The target is the Ribonucleases P/MRP subunit Pop8-like domain-containing protein from Metschnikowia.

Target sequence: MSGWHYLRIKITPDPILEQNNRPLYNNIDVDLLTWRSMLTHALGQLYGLLGEASHFDVLVKQTQKPAVEAVVRIQEADVHRFCTSLLNYSCCLSDYLGQEYPVSAYARVVDRLPFLGVVVDETLVRV

Starting minibinder: DEFNYKPYVKRGDSEGLIAYLEDYARNNPNAELFEGEPEPADDPDYVIKRYILIPRDGDEIIPYPFRLRVRKPQ

The predicted pose of the binder on its target:
């Protein structure tokens, strides 16, 4: 029985960014590919190639800026490594968002979602 | 505001539903709208857009996932 866990994850920049440059903070937009890169890096930082081989999917990201949250799914067997990797993870945002973001950031799990149950998918039914 | 997507689904109004989700998230600060990578549809003139709405950060978290078939812009 494979189980998916659904995690809402947030990147939090050093507060100095918002304090000193609110417009730049408000323009943050972490895209799906960048989320994939950050999370793979976090896994590799703690667990090396084994961590980088973990199965996870970045499903969705915030629509409105600052877009600093995403929802991921991860297989039950990998959840512990994934969550432990995030607890220890920090990065410099300039590595991902450009030179104008020379600030550190950390990640955390904001929520564990109960499930992504029945999809509202009436679009497959003819209208 | 009560979150109610069902009238849009009943009448097959995917574009209206997207606008409703966007307005709901804008007008309800504890709600959050997430978007995913679009999927190919059955017809090249259409795309499937994916969203998750988390309506209130209140008593219980109930995520609402959507797969909505919409016509591509001209």
């Amino acid at each position: 029985m494979s189980g998916w866990h659904y995690l809402r994850i947030k990147i939090t920049p050093d507060p100095i960014l918002e304090q000193n440059n609110r417009p730049l903070y408000n323009n943050i937009d972490v895209d799906l590919l960048t989320w994939r890169s950050m999370l793979t890096h976090a896994l590799g930082q703690l667990y090396g190639l084994l961590g980088e081989a973990s199965h996870f999917d970045v499903l969705v990201k915030q629509t409105q800026k600052p877009a600093v949250e995403a929802v991921v799914r991860i297989q039950e067997a990998d959840v512990h490594r994934f969550c432990t990797s995030l607890l220890n993870y920090s990065c410099c945002l300039s590595d991902y968002l450009g030179q104008e973001y020379p600030v550190s950031a950390y990640a955390r799990v904001v929520d564990r979602l109960p499930f992504l149950g029945v999809v509202v998918d009436e679009t497959l039914v003819r209208v | 505001d009560e979150f109610n997507y069902k009238p849009y689904v009943k009448r097959g109004d995917s574009e209206g539903l997207i606008a409703y989700l966007e307005d709901y998230a804008r007008n309800n600060p504890n709600a959050e709208l997430f978007e995913g990578e679009p999927e190919p549809a059955d017809d090249p003139d259409y795309v499937i857009k994916r969203y998750i709405l988390i309506p209130r950060d209140g008593d219980e978290i109930i995520p609402y996932p959507f797969r909505l078939r919409v016509r591509k812009p001209q």

All structures and outcomes here were computed rather than measured, and real binding may differ.

## Mutant 1: V9I, F34Q, P65S

With V9I, F34Q and P65S, the binder ranked far worse than the starting design. No reliable pose emerged. F34, on the binder's first strand, had rested against target R8, V60, K61, Q62, E69, A70 and V71, a broad patch that polar glutamine may have covered poorly. The other changes could also have contributed, as both sat by target V120.

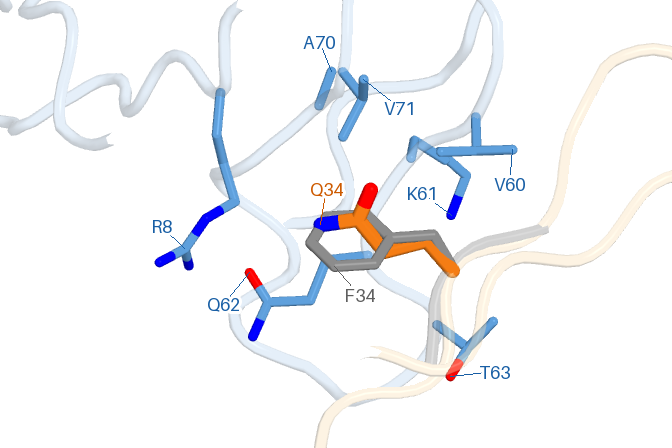
F34Q near target R8, V60 and V71, with the old side chain gray, the new one orange and target residues blue. Dashes in these pictures mark polar contacts in a single prediction; some don't hold up in repeat predictions, and the text doesn't count them.

## Mutant 2: F34W, I52P, I54G

The predicted effect of F34W, I52P and I54G was strongly negative. The model could not place the binder with confidence. On its second strand, I52 had touched target V60, and I54 target R8 and L113. Proline and glycine both tend to destabilize strands, so tryptophan was not necessarily at fault.

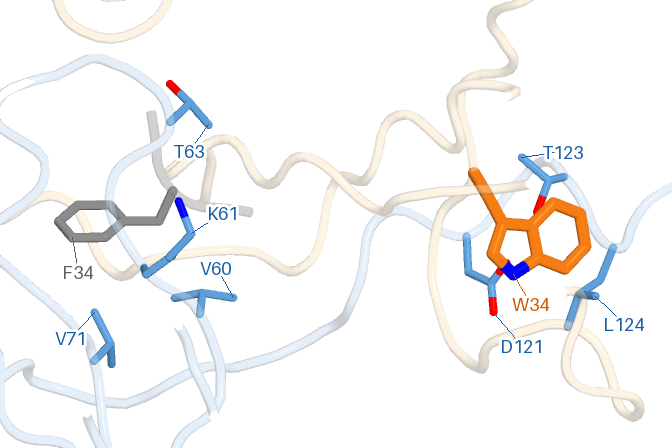
F34W laid onto the earlier pose, near target V60, K61 and V71.

## Mutant 3: R50K, I54K

R50K and I54K came out far behind in the prediction. The pose became uncertain. Binder R50 had hydrogen-bonded to the backbone of target L59, which lysine might not reproduce, while I54K put a positive charge where a hydrophobic side chain had met target R8.

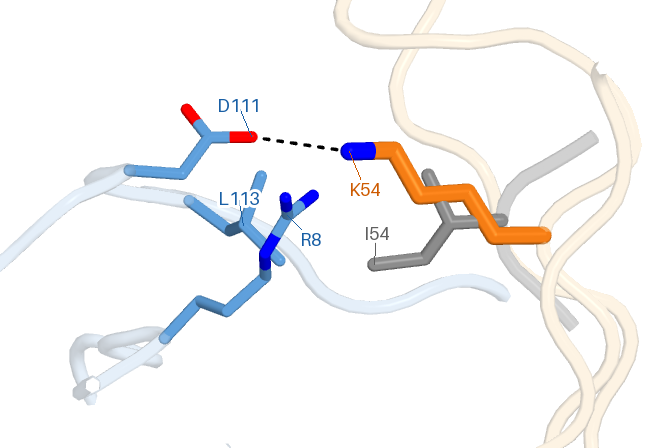
I54K near target R8, D111 and L113.

## Mutant 4: F34L, R50F, P63L

Together, F34L, R50F and P63L were predicted to be very damaging. No dependable complex was found. Leucine offered less surface than the F34 ring, phenylalanine could not make R50's hydrogen bond, and the binder loop lost the rigid proline that had lain against target P114 and L116.

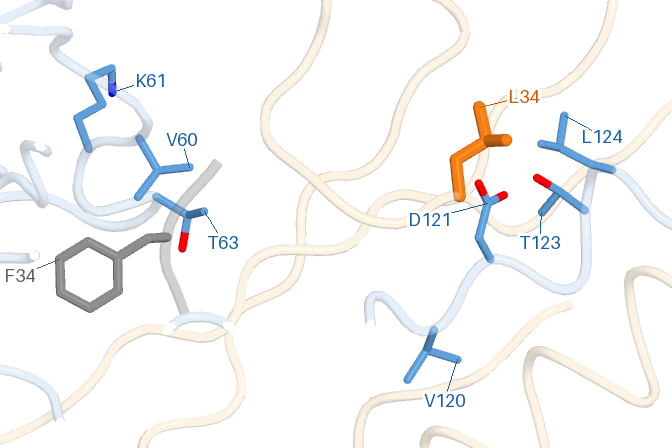
F34L laid onto the earlier pose, near target V60, K61 and T63.

## Mutant 5: F34E, I61N

The pair F34E and I61N ranked much worse. Again the placement was unreliable. Glutamate probably suited the patch around target V60 and V71 poorly, though the binder also gave up I61, a loop residue that had touched target D111.

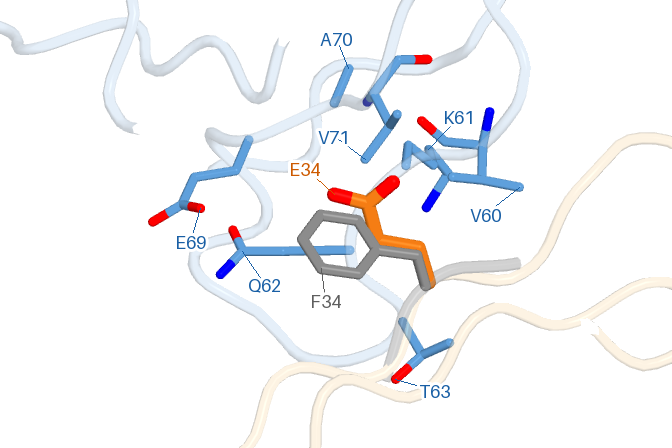
F34E laid onto the earlier pose, near target V60, E69 and V71.

## Mutant 6: E32Q, R67W, R69Y

E32Q, R67W and R69Y came out behind in the prediction. Binder R67, on the third strand, had paired its backbone with target V120 and formed a salt bridge with target D121. Tryptophan merely leaned on V120, and the lost pairing may have mattered. Binder Y69 only grazed the target, while Q32 switched its hydrogen bonding from target Q62 to R8 and E69.

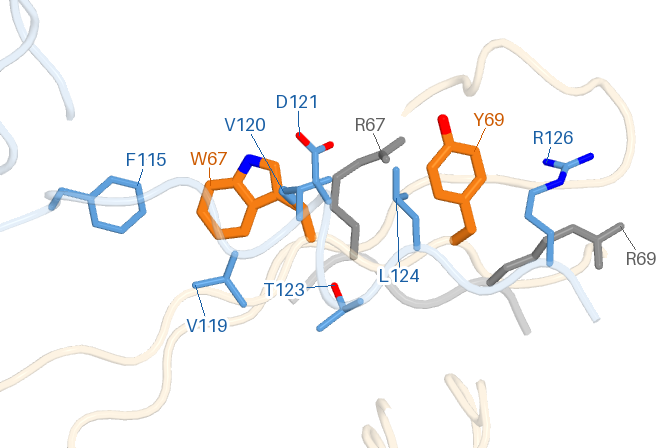
R67W and R69Y near target V120, D121, L124 and R126.

## Mutant 7: P65D, R67T

P65D with R67T ranked better and became the working design. Binder D65 made backbone hydrogen bonds with target V118 as well as V120, and T67 with target E122 as well as V120, despite losing the salt bridge. Binder P63 also paired with target V118. Unlike proline, aspartate has a backbone NH to donate, and threonine favors strands, so either change may have helped extend the pairing.

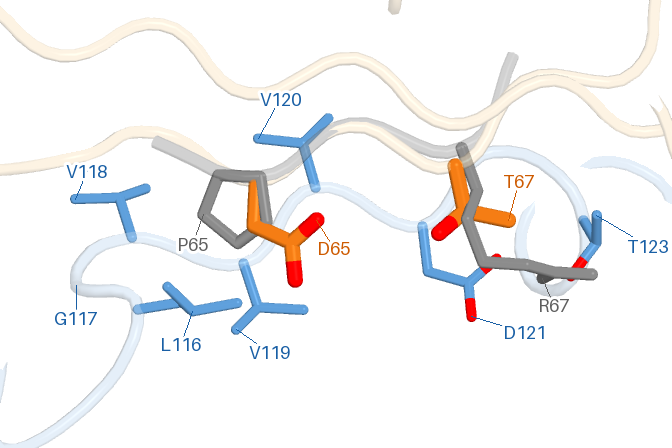
R67T and P65D alongside target V118, V120 and D121.

## Mutant 8: S14N, E32T, F34K

For S14N, E32T and F34K, the predicted effect was sharply negative. No credible pose remained. Binder S14 and E32 had hydrogen-bonded to target E122 and Q62, respectively, and lysine replaced the F34 ring with a positive charge near target R8 and K61, probably a poor exchange.

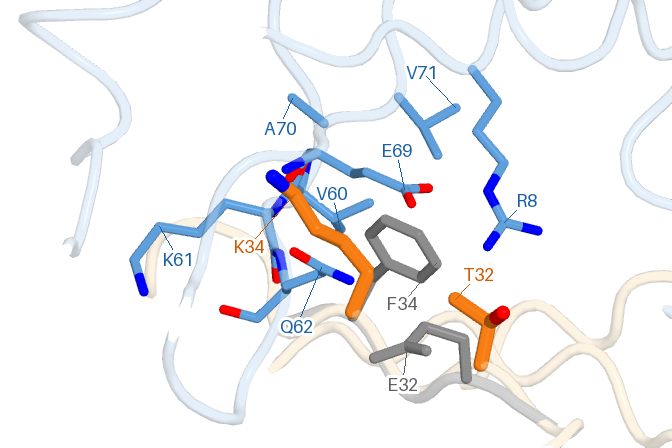
F34K and E32T laid onto the earlier pose, near target R8, V60 and Q62.

## Mutant 9: G36N, I54H

G36N and I54H fell far behind the working design in the prediction. The binder had no settled position. Its G36 had only brushed target L32, L59 and V60, and I54 had been similarly peripheral, so the contacts explain little. The loop may have needed glycine's flexibility.

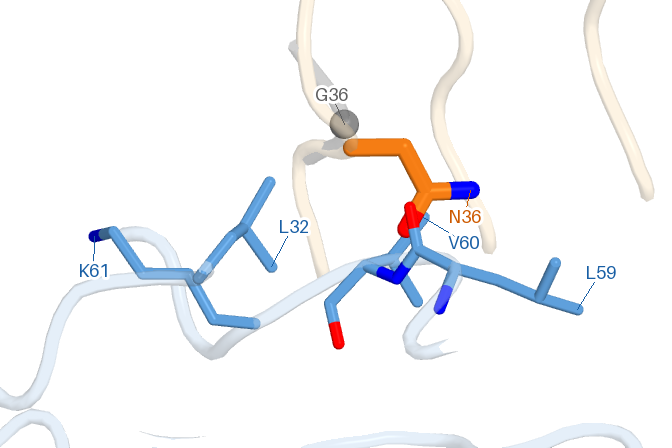
G36N laid onto the earlier pose, near target L32, L59 and V60.

## Mutant 10: R56K, P63D, R69Q

The combination of R56K, P63D and R69Q ranked worse. Binder K56 lost arginine's salt bridge to target E69. D63 still touched target L113 but gave up L116 and the backbone bond to V118, and Q69 lost a hydrogen bond to target E122. Both ends of the paired strand appeared to loosen.

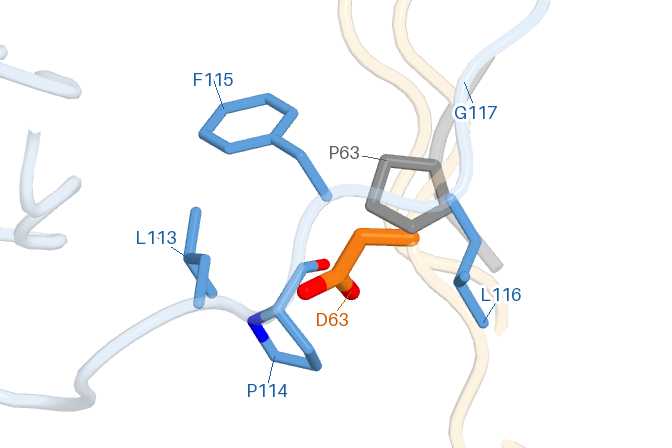
P63D near target L113, F115 and L116.

## Mutant 11: Y5V, G12A, P63E

Y5V, G12A and P63E were predicted to be severely damaging. The model offered no trustworthy pose. Valine shortened binder Y5, which had reached target V120 from the first helix, and glutamate put a charge beside target L113 and L116. Binder G12 had scarcely met the target.

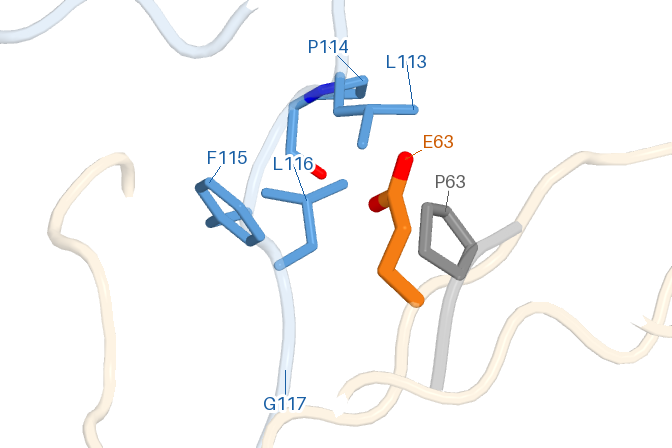
P63E near target L113, P114 and L116.

## Mutant 12: E32R, L53F, I61L

E32R, L53F and I61L came out ahead in the prediction, and all were carried forward. Binder R32 traded the hydrogen bond to target Q62 for a salt bridge with target E69, though it sat near the like-charged R8. Neither F53 nor L61 made steady contact. The pose also shifted, letting binder S14 and Y46 hydrogen-bond to target V120 and E122, respectively, so the cause was unclear.

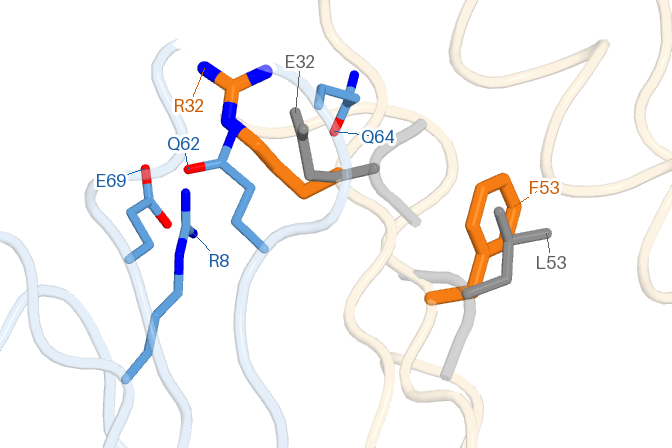
E32R and L53F, with target R8, Q62 and E69.

## Mutant 13: D13V, E35R, E37F

With D13V, E35R and E37F, the design ranked far worse. Local contacts hardly explained this: binder R35 kept the backbone pairing with target K61, F37 still touched target L32, and V13 stayed marginal. However, the pose moved, and binder S14 and Y46 lost their new hydrogen bonds.

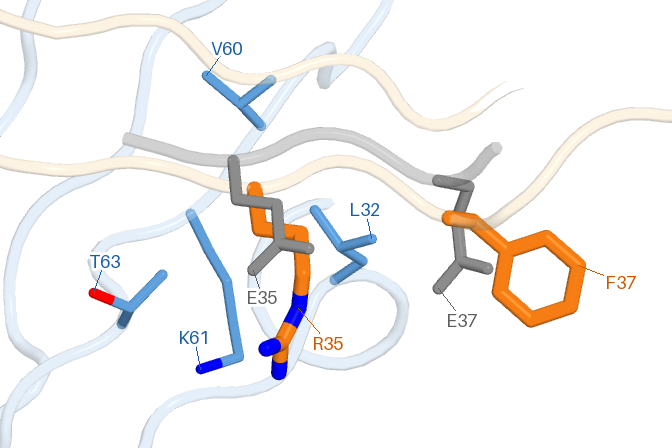
E35R and E37F near target L32, K61 and T63.

## Mutant 14: F34W, D65P, L68P

F34W, D65P and L68P had a large negative predicted effect. Binder W34 covered the same target residues as phenylalanine, which pointed suspicion at the prolines in the third strand. In a shifted pose, P65 lost the backbone bonds that aspartate had been making with target L116 and V118, and P68 no longer touched target V120.

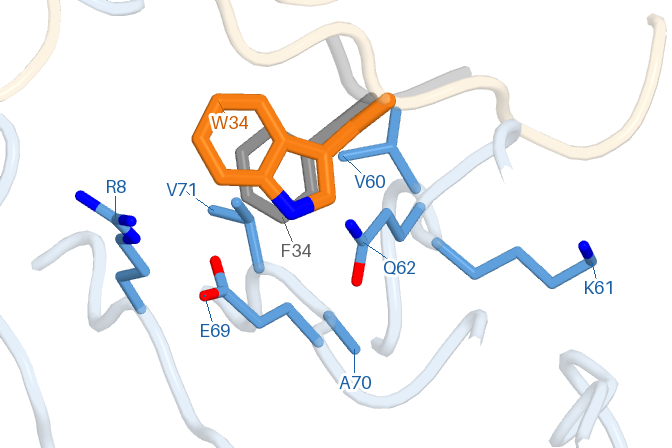
F34W against target R8, V60, E69 and V71.

## Mutant 15: R32S, L68W

R32S and L68W ranked worse than the working design. Binder S32 hydrogen-bonded to target R8 in place of the E69 salt bridge, and W68 touched target V120 just as leucine had. Binder Y46 lost its hold on target E122, while S14 gained one. No single exchange clearly explained the decline.

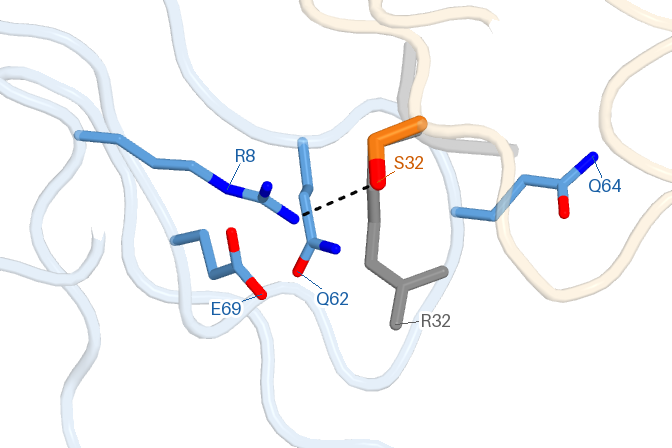
R32S near target R8, Q62 and E69.

## Mutant 16: V9T, S14W, R32Q

V9T, S14W and R32Q were predicted to be advantageous and were kept. From the binder's second helix, W14 lay against target V120 and E122 and hydrogen-bonded to the latter, plausibly because tryptophan combines a broad ring with an NH donor. Binder Q32 restored the hydrogen bond to target Q62 and removed a positive charge near target R8. T9 made only faint contact. Since Q32 also appeared in mutant 6, glutamine there did not guarantee a gain.

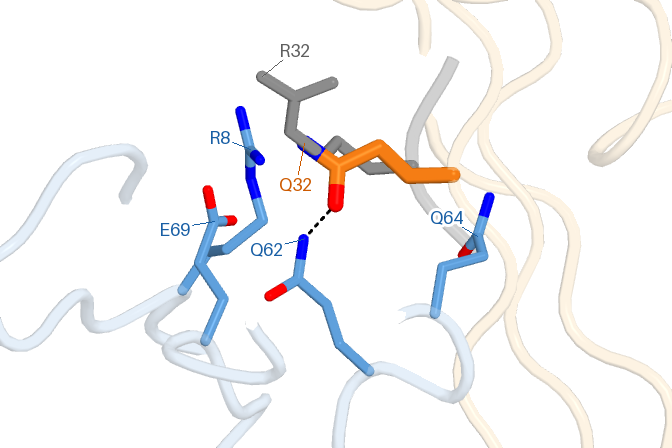
R32Q near target R8, Q62 and E69.

## The final design

Mutant 16 was the best overall, ranking far better than the start with a confidently predicted interface. It carried V9T, S14W, E32Q, L53F, I61L, P65D and R67T.

Final sequence: DEFNYKPYTKRGDWEGLIAYLEDYARNNPNAQLFEGEPEPADDPDYVIKRYIFIPRDGDELIPYDFTLRVRKPQ

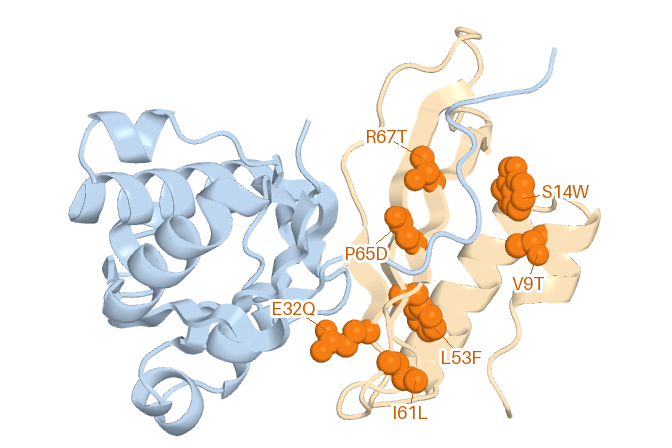
The final complex, with the target pale blue, the binder pale orange and side chains that differ from the start as orange spheres.

## What this target wants

The predictions favor a binder that pairs its backbone with two stretches of the target. Binder L33 and E35 met target T63 and K61, while binder P63, D65 and T67 ran along target G117 to E122. Positions 65 and 67 did well with aspartate and threonine, and prolines in that strand look best avoided.

Around this pairing, the predictions favor phenylalanine at binder position 34, over target V60 and V71, and hydrophobic side chains at 52 and 54. They also favor proline at 63, beside target L113 and L116, and Y5, W14 and L68 around target V119 and V120. At position 32, the best design used a neutral hydrogen-bonding side chain, although arginine also featured in an improvement.

Mutants with polar or charged replacements at binder positions 34, 54 or 63 all ranked worse. Because every mutant combined several changes, these preferences remain inferences.